# Side-chain replacements in a minibinder modelled against arsenate reductase ArsC

A lone tryptophan on a β-strand marks the binding site examined on the bacterial arsenate reductase ArsC. Beside that strand lies a helix with both charged and aliphatic side chains. All structures and binding changes reported here were calculated by a model that evaluates predicted interfaces, and none was measured.

Target sequence: MAKLLFLCIENANRTQMAEAFAKIYGGDHVEVYSAGINPVEAVNPVAVEAMKELGYDISEQLPTFINELPDVEFDYVVNMGIGYEYTSIPAKNRLEWDLPNPKELDLKEYRKVRDLIEGNVKILVNKLEPAKD

Starting minibinder, 92 residues: QELSEEELLELLKEKAEEYLEENDDEEAEERLSDDYVASVTKDDDGRILLVISVYDEDNILIVFGLDLDGNFYVYTFDKDGNFYIVEEYSLQ

Computed backbone of the complex, before any changes:
Amino acid sequence: MAKLLFLCIENANRTQMAEAFAKIYGGDHVEVYSAGINPVEAVNPVAVEAMKELGYDISEQLPTFINELPDVEFDYVVNMGIGYEYTSIPAKNRLEWDLPNPKELDLKEYRKVRDLIEGNVKILVNKLEPAKD
Amino acid sequence: QELSEEELLELLKEKAEEYLEENDDEEAEERLSDDYVASVTKDDDGRILLVISVYDEDNILIVFGLDLDGNFYVYTFDKDGNFYIVEEYSLQ
């Protein structure tokens, strides 16, 4: 079981959607976390709406401070928006995903970022699955 | 001379459009045309993958990738949700 961590500043937009997609596509093969270095109080309502359009309910997901994470070495730590290399959390593998920040976008533009995150998550999770014949 | 990130993104877009045209996916091609967003993934070894994603007319996500070695990837799913890499080739 691979441990995945998605990081950004606020943990309200990109990383919340990434957490959801990784749980959906990774199933029992992954243990998924997301966190922020300066989290806000709630998931962005636009992210909730965008995910609901695909049939997924993330309304109960909560922004989490990095200090609340388990004291473990993650298999992957994905930096999705801190804006610089962040290495304070132990990881076997580190990824930087340079993605548009959807925070101030309307739903039409927000969907484009959602779809891009979905694609990147599917690529990542596929690397973690046992060999498929 | 190595291609810039912007030039690689344009190449990725061009290859994605060629794939969609060959597969007669007019709606995905239109969505990709002038109204796309892209991401850049970088790993610990400095390897880079440029990514774009688009939903087709059947609401199936198609994901395209291009690495700095010039390998082009098409990621898609069958009707049962199984993930596939459909195509790889070197741009040389």

In the starting complex, the binder's first strand paired with the target strand bearing Trp97, while the rest of its sheet covered the target helix around Asp115 to Ile123. Each variant was made from, and compared with, the best design so far, called the working design. All replacements were in the binder.

## L61M and F83L

Predicted binding was essentially unchanged by L61M with F83L. On the third strand, Met61 kept leucine's contact with the target's Glu118 and also reached Asp115. Leu83, in a loop, stayed against the target's Asn126 and added a backbone hydrogen bond to it. However, the binder's Thr41 lost its hydrogen bond to the target's Asn120, possibly offsetting these gains. The starting sequence remained the working design.

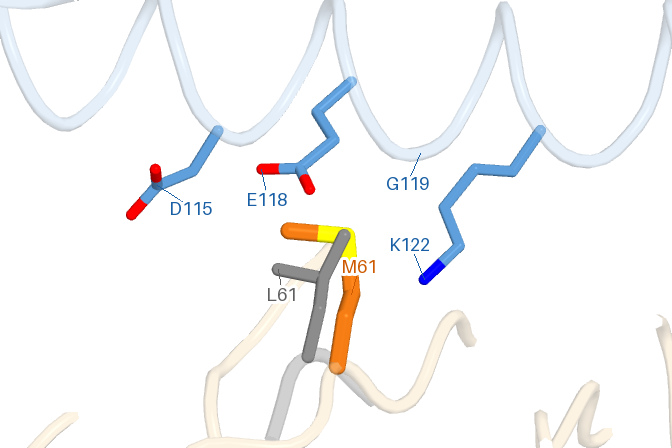
L61M near the target's Asp115, Glu118 and Lys122, with the old side chain gray, the new one orange and target residues blue. Throughout, dashed lines are the polar contacts of just the one model drawn; a bond that most other predictions lack is treated as absent in the text.

## D43P, L49R, Y55R and L61I

The variant combining D43P, L49R, Y55R and L61I ranked far lower and could not be placed reliably on the target. Tyr55, on the second strand, had rested against the target's Leu54 and Asp115 and hydrogen-bonded to Glu118. Losing that ring may have mattered, as may putting proline, which lacks a backbone NH, into the pairing strand.

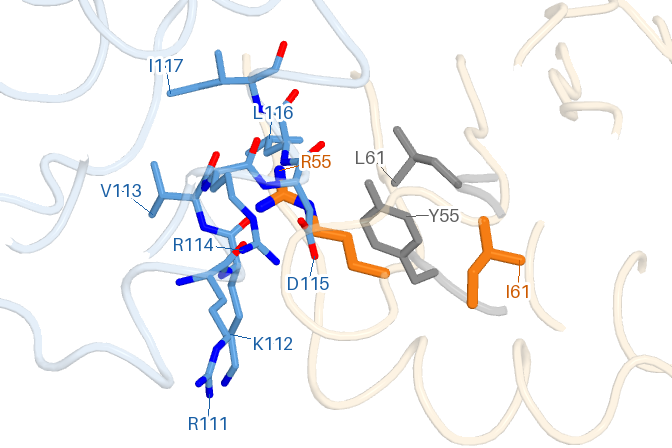
Y55R and L61I laid onto the earlier design's pose, near the target's Arg114, Asp115 and Leu116.

## D35Q, K42V and L61K

Together, D35Q, K42V and L61K were strongly disfavored by the calculation, leaving no dependable binding mode. Glutamine removed the charge behind Asp35's salt bridge to the target's Lys112, and lysine put a charge where Leu61 had touched Glu118. Lys42 had bonded to the target's Glu96 through its backbone, which valine could in principle also do. The cause was unresolved.

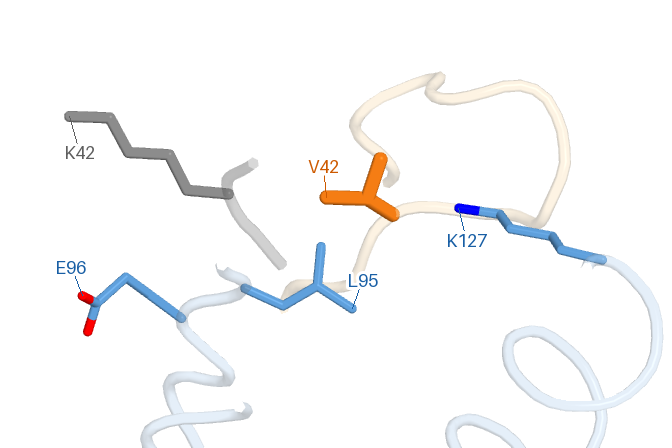
K42V superimposed on the earlier design's pose, beside the target's Leu95, Glu96 and Lys127.

## Y55L, L61Q, F77V and F83W

Predicted binding fell sharply with Y55L, L61Q, F77V and F83W, and the binder's position became uncertain. All four original side chains had lain against the target helix, including Phe77 at Lys122. Leucine could not supply Tyr55's hydrogen bond, and the smaller Val77 probably covered less surface.

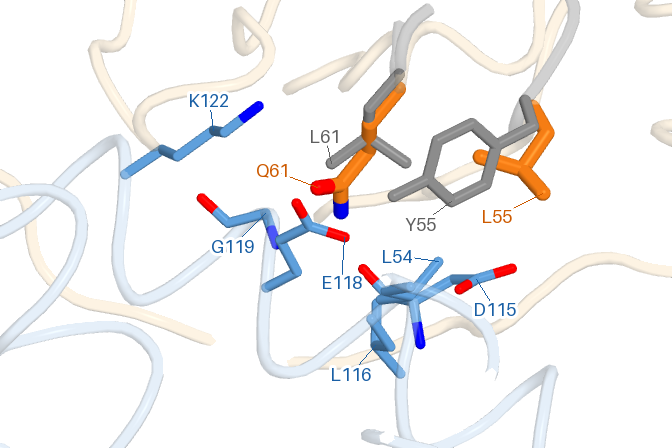
L61Q and Y55L laid onto the earlier design's pose, near the target's Leu54, Asp115 and Glu118.

## S53N, L61S, F77Y and F83I

The set S53N, L61S, F77Y and F83I was predicted to destabilize the complex greatly. Asn53 preserved serine's contacts with the target's Asp115. Ser61 traded leucine's packing against Glu118 for a hydrogen bond to the target's Lys122, Tyr77 gained one to the target's Tyr25, and Ile83 lost steady contact with Asn126. The new polar bonds apparently did not compensate for the lost packing.

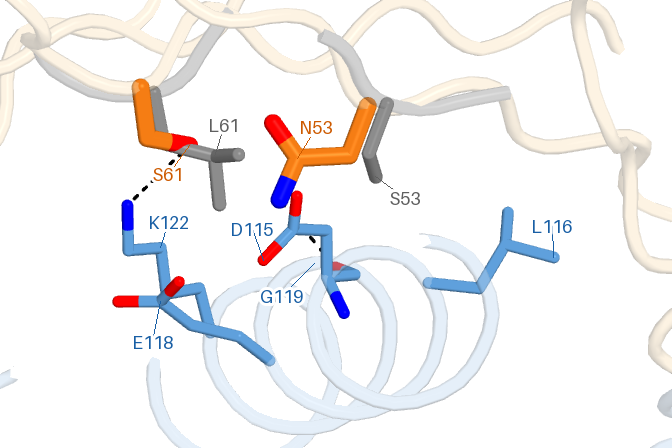
S53N and L61S beside the target's Asp115, Glu118 and Lys122.

## Y55N, L61Y and F83Y

With Y55N, L61Y and F83Y, the design ranked much lower, and no trustworthy complex emerged. Asparagine was probably too short to reproduce Tyr55's reach to the target's Glu118, while a rigid ring at position 61 may have fitted poorly against that same glutamate.

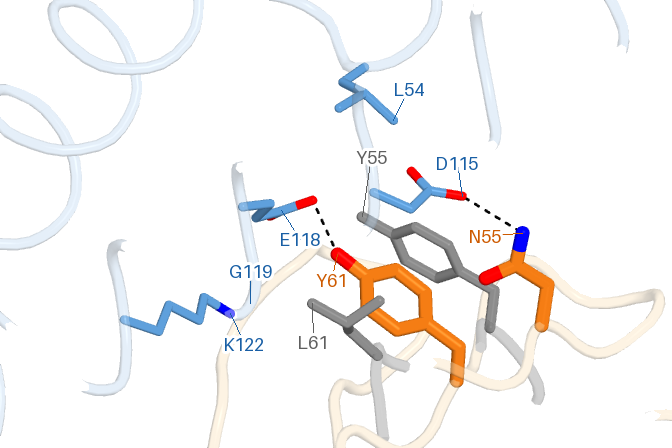
L61Y and Y55N with the target's Leu54, Asp115 and Glu118.

## Y36V, A38P and Y55V

The replacements Y36V, A38P and Y55V were predicted to diminish binding severely, with no well-defined placement. Tyr36 had made no lasting target contact, and Ala38 had only grazed the target's Asp98, Pro100 and Leu116. Loss of the Tyr55 ring and hydroxyl was again a plausible cause, although proline could also have distorted the approach to the first strand.

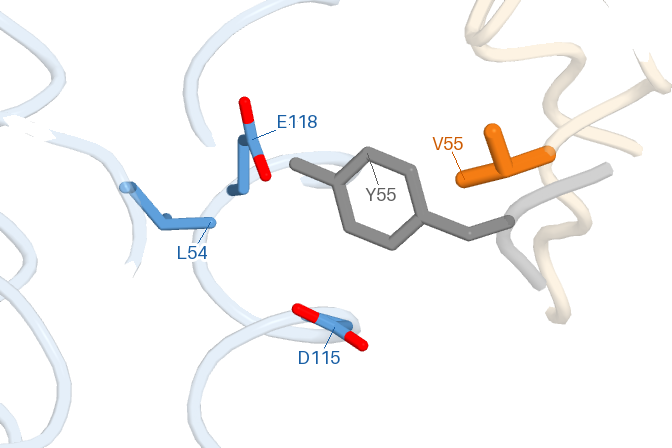
Y55V with the target's Leu54, Asp115 and Glu118.

## A38P, K42E, D44G and V63A

The calculation heavily disfavored A38P, K42E, D44G and V63A and gave no reliable arrangement of the chains. Glu42 would bring a like charge near the target's Glu96, and Gly44 could loosen the loop that had bonded to its Arg94. Alanine also shortened the third-strand valine that had covered the target's Gly119 and Ile123.

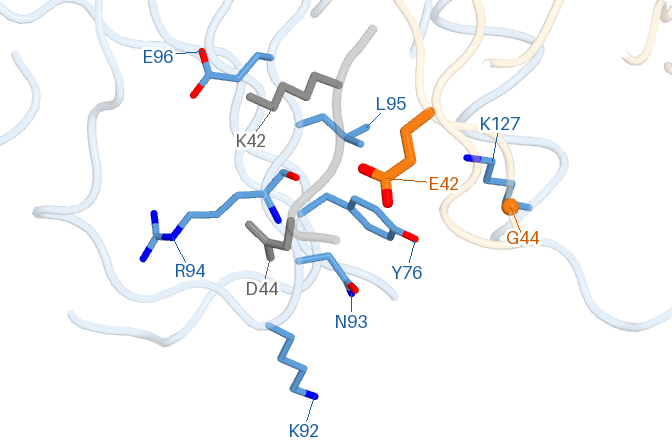
K42E and D44G laid onto the earlier design's pose, along the target's Lys92 to Glu96.

## L49V, L61I, V63A and N82A

Predicted binding was greatly reduced by L49V, L61I, V63A and N82A, and the docking was again uncertain. Leu49 and Asn82 had made little or no target contact, which pointed tentatively to the third strand. The target's Gly119 has no side chain, so shrinking Val63 above it could leave a gap, and β-branched Ile61 might meet Glu118 less well than leucine.

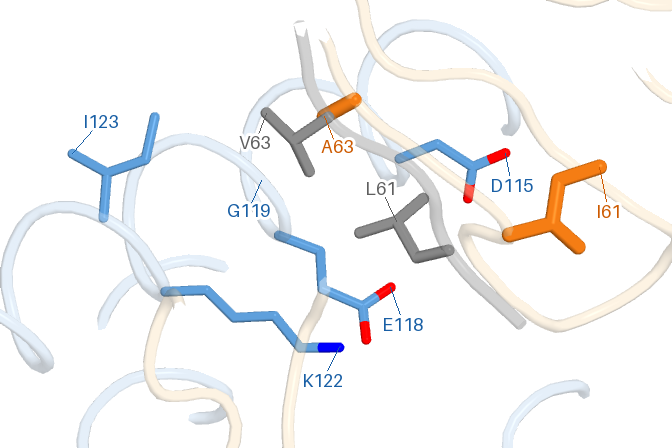
L61I and V63A superimposed on the earlier design's pose, near the target's Glu118, Gly119 and Ile123.

## T41N and F83L

Pairing T41N with F83L was predicted to stabilize the complex. Like threonine, Asn41 lay against the target's Trp97 and hydrogen-bonded to Asn120, while Leu83 maintained the contact with Asn126. An amide can both donate and accept hydrogen bonds and may suit Asn120 well, but the unchanged contacts did not explain the gain. This variant became the working design.

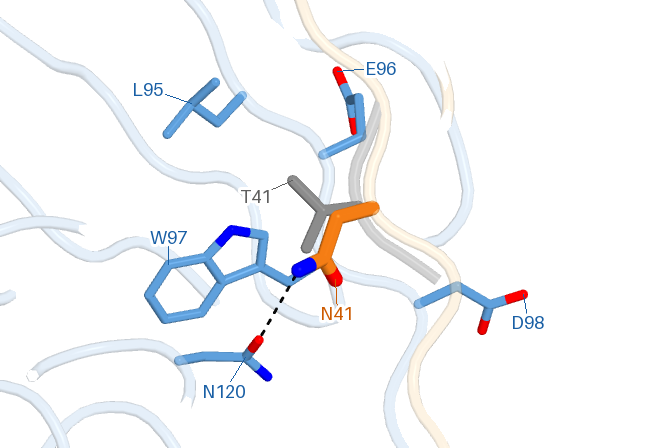
T41N beside the target's Trp97 and Asn120.

## N23A, K42R and D44Q

The variant with N23A, K42R and D44Q ranked about level with the working design. Position 23 stayed out of the interface, and Arg42 kept the backbone pairing with the target's Glu96. Gln44 retained aspartate's hydrogen bonds to the target's Arg94 backbone, added one to the Lys92 backbone, and leaned on Asn93 instead of Arg94. These replacements were not carried forward.

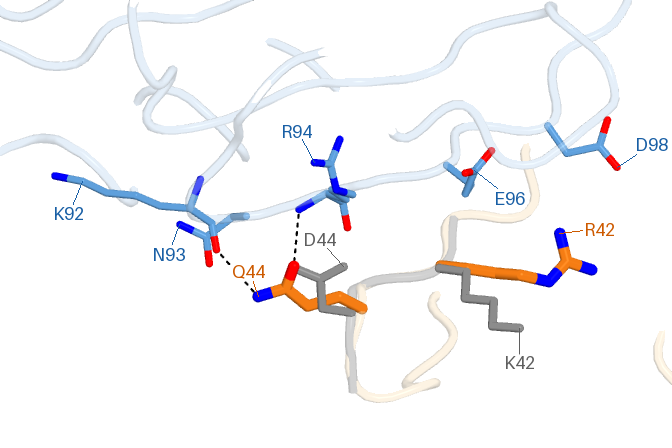
D44Q and K42R near the target's Lys92, Asn93, Arg94 and Glu96.

## S39K, Y75P and N82Q

A much lower rank followed S39K, Y75P and N82Q, with no credible pose. Ser39 had nestled against the target's Leu99 and Leu116 while hydrogen-bonding to Asn120, in a space probably too tight for lysine. Proline removed the Tyr75 ring from the target's Ile123 and may have disrupted the binder's fourth strand.

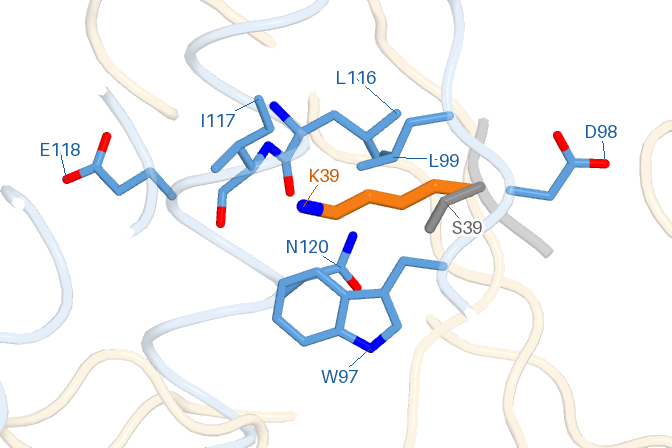
S39K laid onto the earlier design's pose, near the target's Leu99, Leu116 and Asn120.

## V37Y, D44Q and G70L

Predicted binding improved with V37Y, D44Q and G70L. In the loop before the first strand, Val37 had touched the target's Pro100, Lys112 and Leu116. Tyr37 gave up Leu116 but extended to Leu105, Glu109 and Val113, and hydrogen-bonded to Glu109. Gln44 repeated the contacts seen in the earlier neutral variant, and Leu70 made no steady contact. Tyrosine, filling a partly nonpolar patch with an acidic rim, was thus a likely contributor, though it was not tested alone. All three replacements entered the working design.

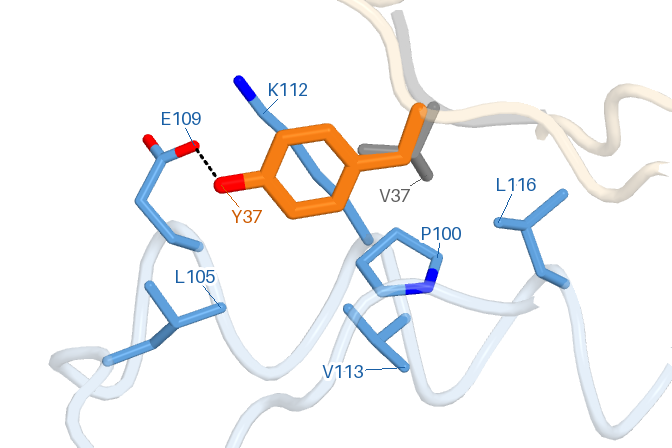
V37Y among the target's Pro100, Leu105, Glu109, Lys112 and Val113.

## D34S, Q44E, V51P and N82Q

The combination of D34S, Q44E, V51P and N82Q was strongly disfavored by the calculation. Glu44 kept the backbone pairing with the target's Arg94, but lacking glutamine's amide donor, it lost the side-chain bonds to the Lys92 and Arg94 backbone. Positions 34, 51 and 82 had at most marginal contacts before and after, although Pro51 may have strained the binder's second strand.

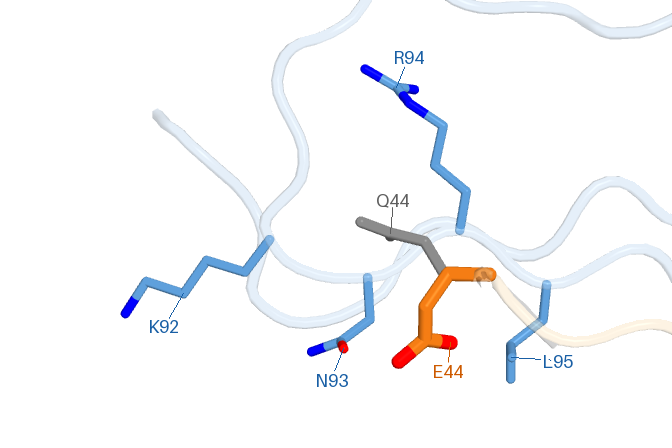
Q44E beside the target's Lys92, Asn93 and Arg94.

## V40A, N41K, V51F and L83A

Introducing V40A, N41K, V51F and L83A was predicted to diminish binding sharply, and the model found no convincing placement. Lysine and phenylalanine may have crowded the region around the target's Asn120, where Asn41 had formed a hydrogen bond. Alanine probably offered less support to the strand pairing with the target's Asp98 at position 40, and less cover for Asn126 at position 83.

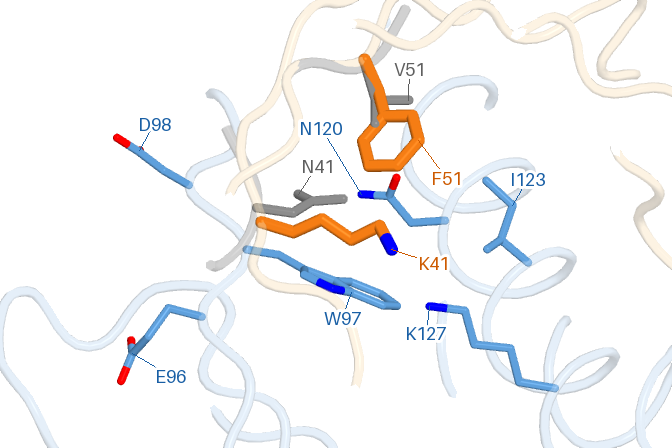
N41K and V51F laid onto the earlier design's pose, near the target's Trp97, Asn120 and Ile123.

## Q1S, D35G, S53A and L61M

The variant carrying Q1S, D35G, S53A and L61M ranked higher. Ser1 stayed clear of the target. Gly35 lost a backbone hydrogen bond to the target's Lys112, but the binder's Asp34 formed one instead. Ala53 gave up serine's bond to the target's Asp115 and only brushed the helix, while Met61 touched Asp115 and Glu118, as leucine by then did. Elsewhere, the binder's Lys42 settled against Glu96 and its Gly81 backbone bonded to Asn126. A subtly closer fit was plausible, but no single replacement could be credited. All four were retained.

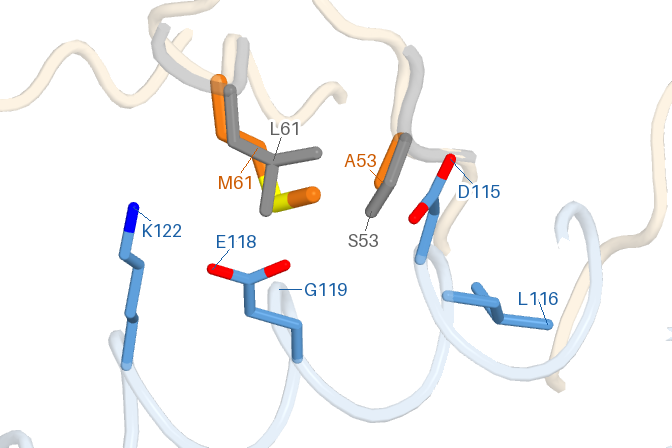
L61M and S53A near the target's Asp115, Glu118 and Gly119.

## Y37F, K42F and M61W

Finally, Y37F, K42F and M61W were predicted to destabilize the complex markedly. Phe37 occupied much the same patch as tyrosine but, without a hydroxyl, lost the bond to the target's Glu109. Phe42 kept lysine's contacts with Glu96, though not its complementary charge, and Trp61 lost steady contact with the target helix. The binder's backbone bonds to Lys112 and Asn126 also disappeared, suggesting a wider disturbance. The working design was unchanged.

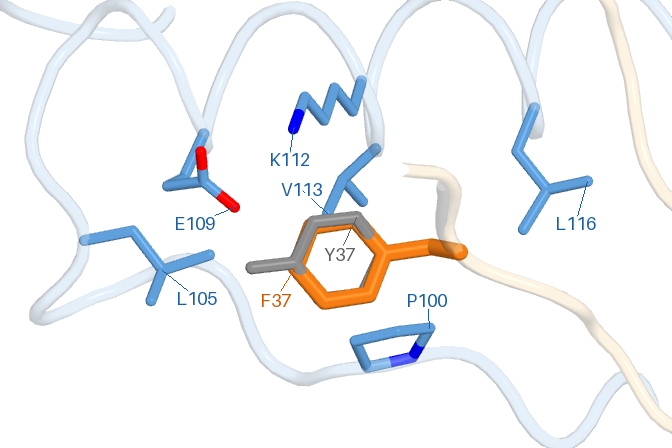
Y37F among the target's Pro100, Glu109, Lys112 and Val113.

## The final design

The best design carried Q1S, D35G, V37Y, T41N, D44Q, S53A, L61M, G70L and F83L. It ranked far above the start, and its interface was predicted with confidence.

Final sequence: SELSEEELLELLKEKAEEYLEENDDEEAEERLSDGYYASVNKDQDGRILLVIAVYDEDNIMIVFGLDLDLNFYVYTFDKDGNLYIVEEYSLQ

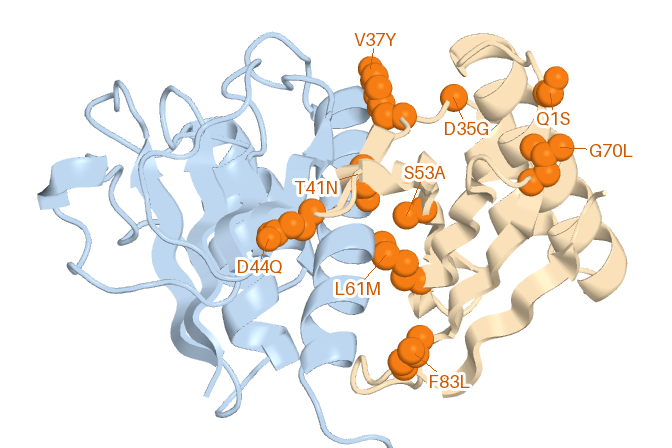
The final complex, with the target pale blue, the binder pale orange and side chains that differ from the start as orange spheres.

## What the predictions favor at this site

The predictions favored a binder strand that paired through positions 40, 42 and 44 with the target's Asp98, Glu96 and Arg94. Along it, the preferred side chains were small or medium polar ones at 39 and 41 to bond with the target's Asn120, a basic one at 42 and a glutamine at 44. Tyrosine at 37 combined packing against the target's Pro100 and Val113 with a hydrogen bond to Glu109.

Across the target helix, the calculation favored tyrosine at 55 and methionine or leucine at 61 against Asp115 and Glu118. It also favored valine at 63 over Gly119, aromatic rings at 75 and 77 against Ile123 and Lys122, and leucine at 83 beside Asn126.

Changes to avoid included replacing Tyr55, shrinking Val63, adding proline in or beside the strands, and placing lysine at 39 or 41. Polar, aromatic or β-branched residues at 61 also appeared only in much lower-ranked variants. Because replacements were always tested in groups, these preferences remain inferences from predicted binding.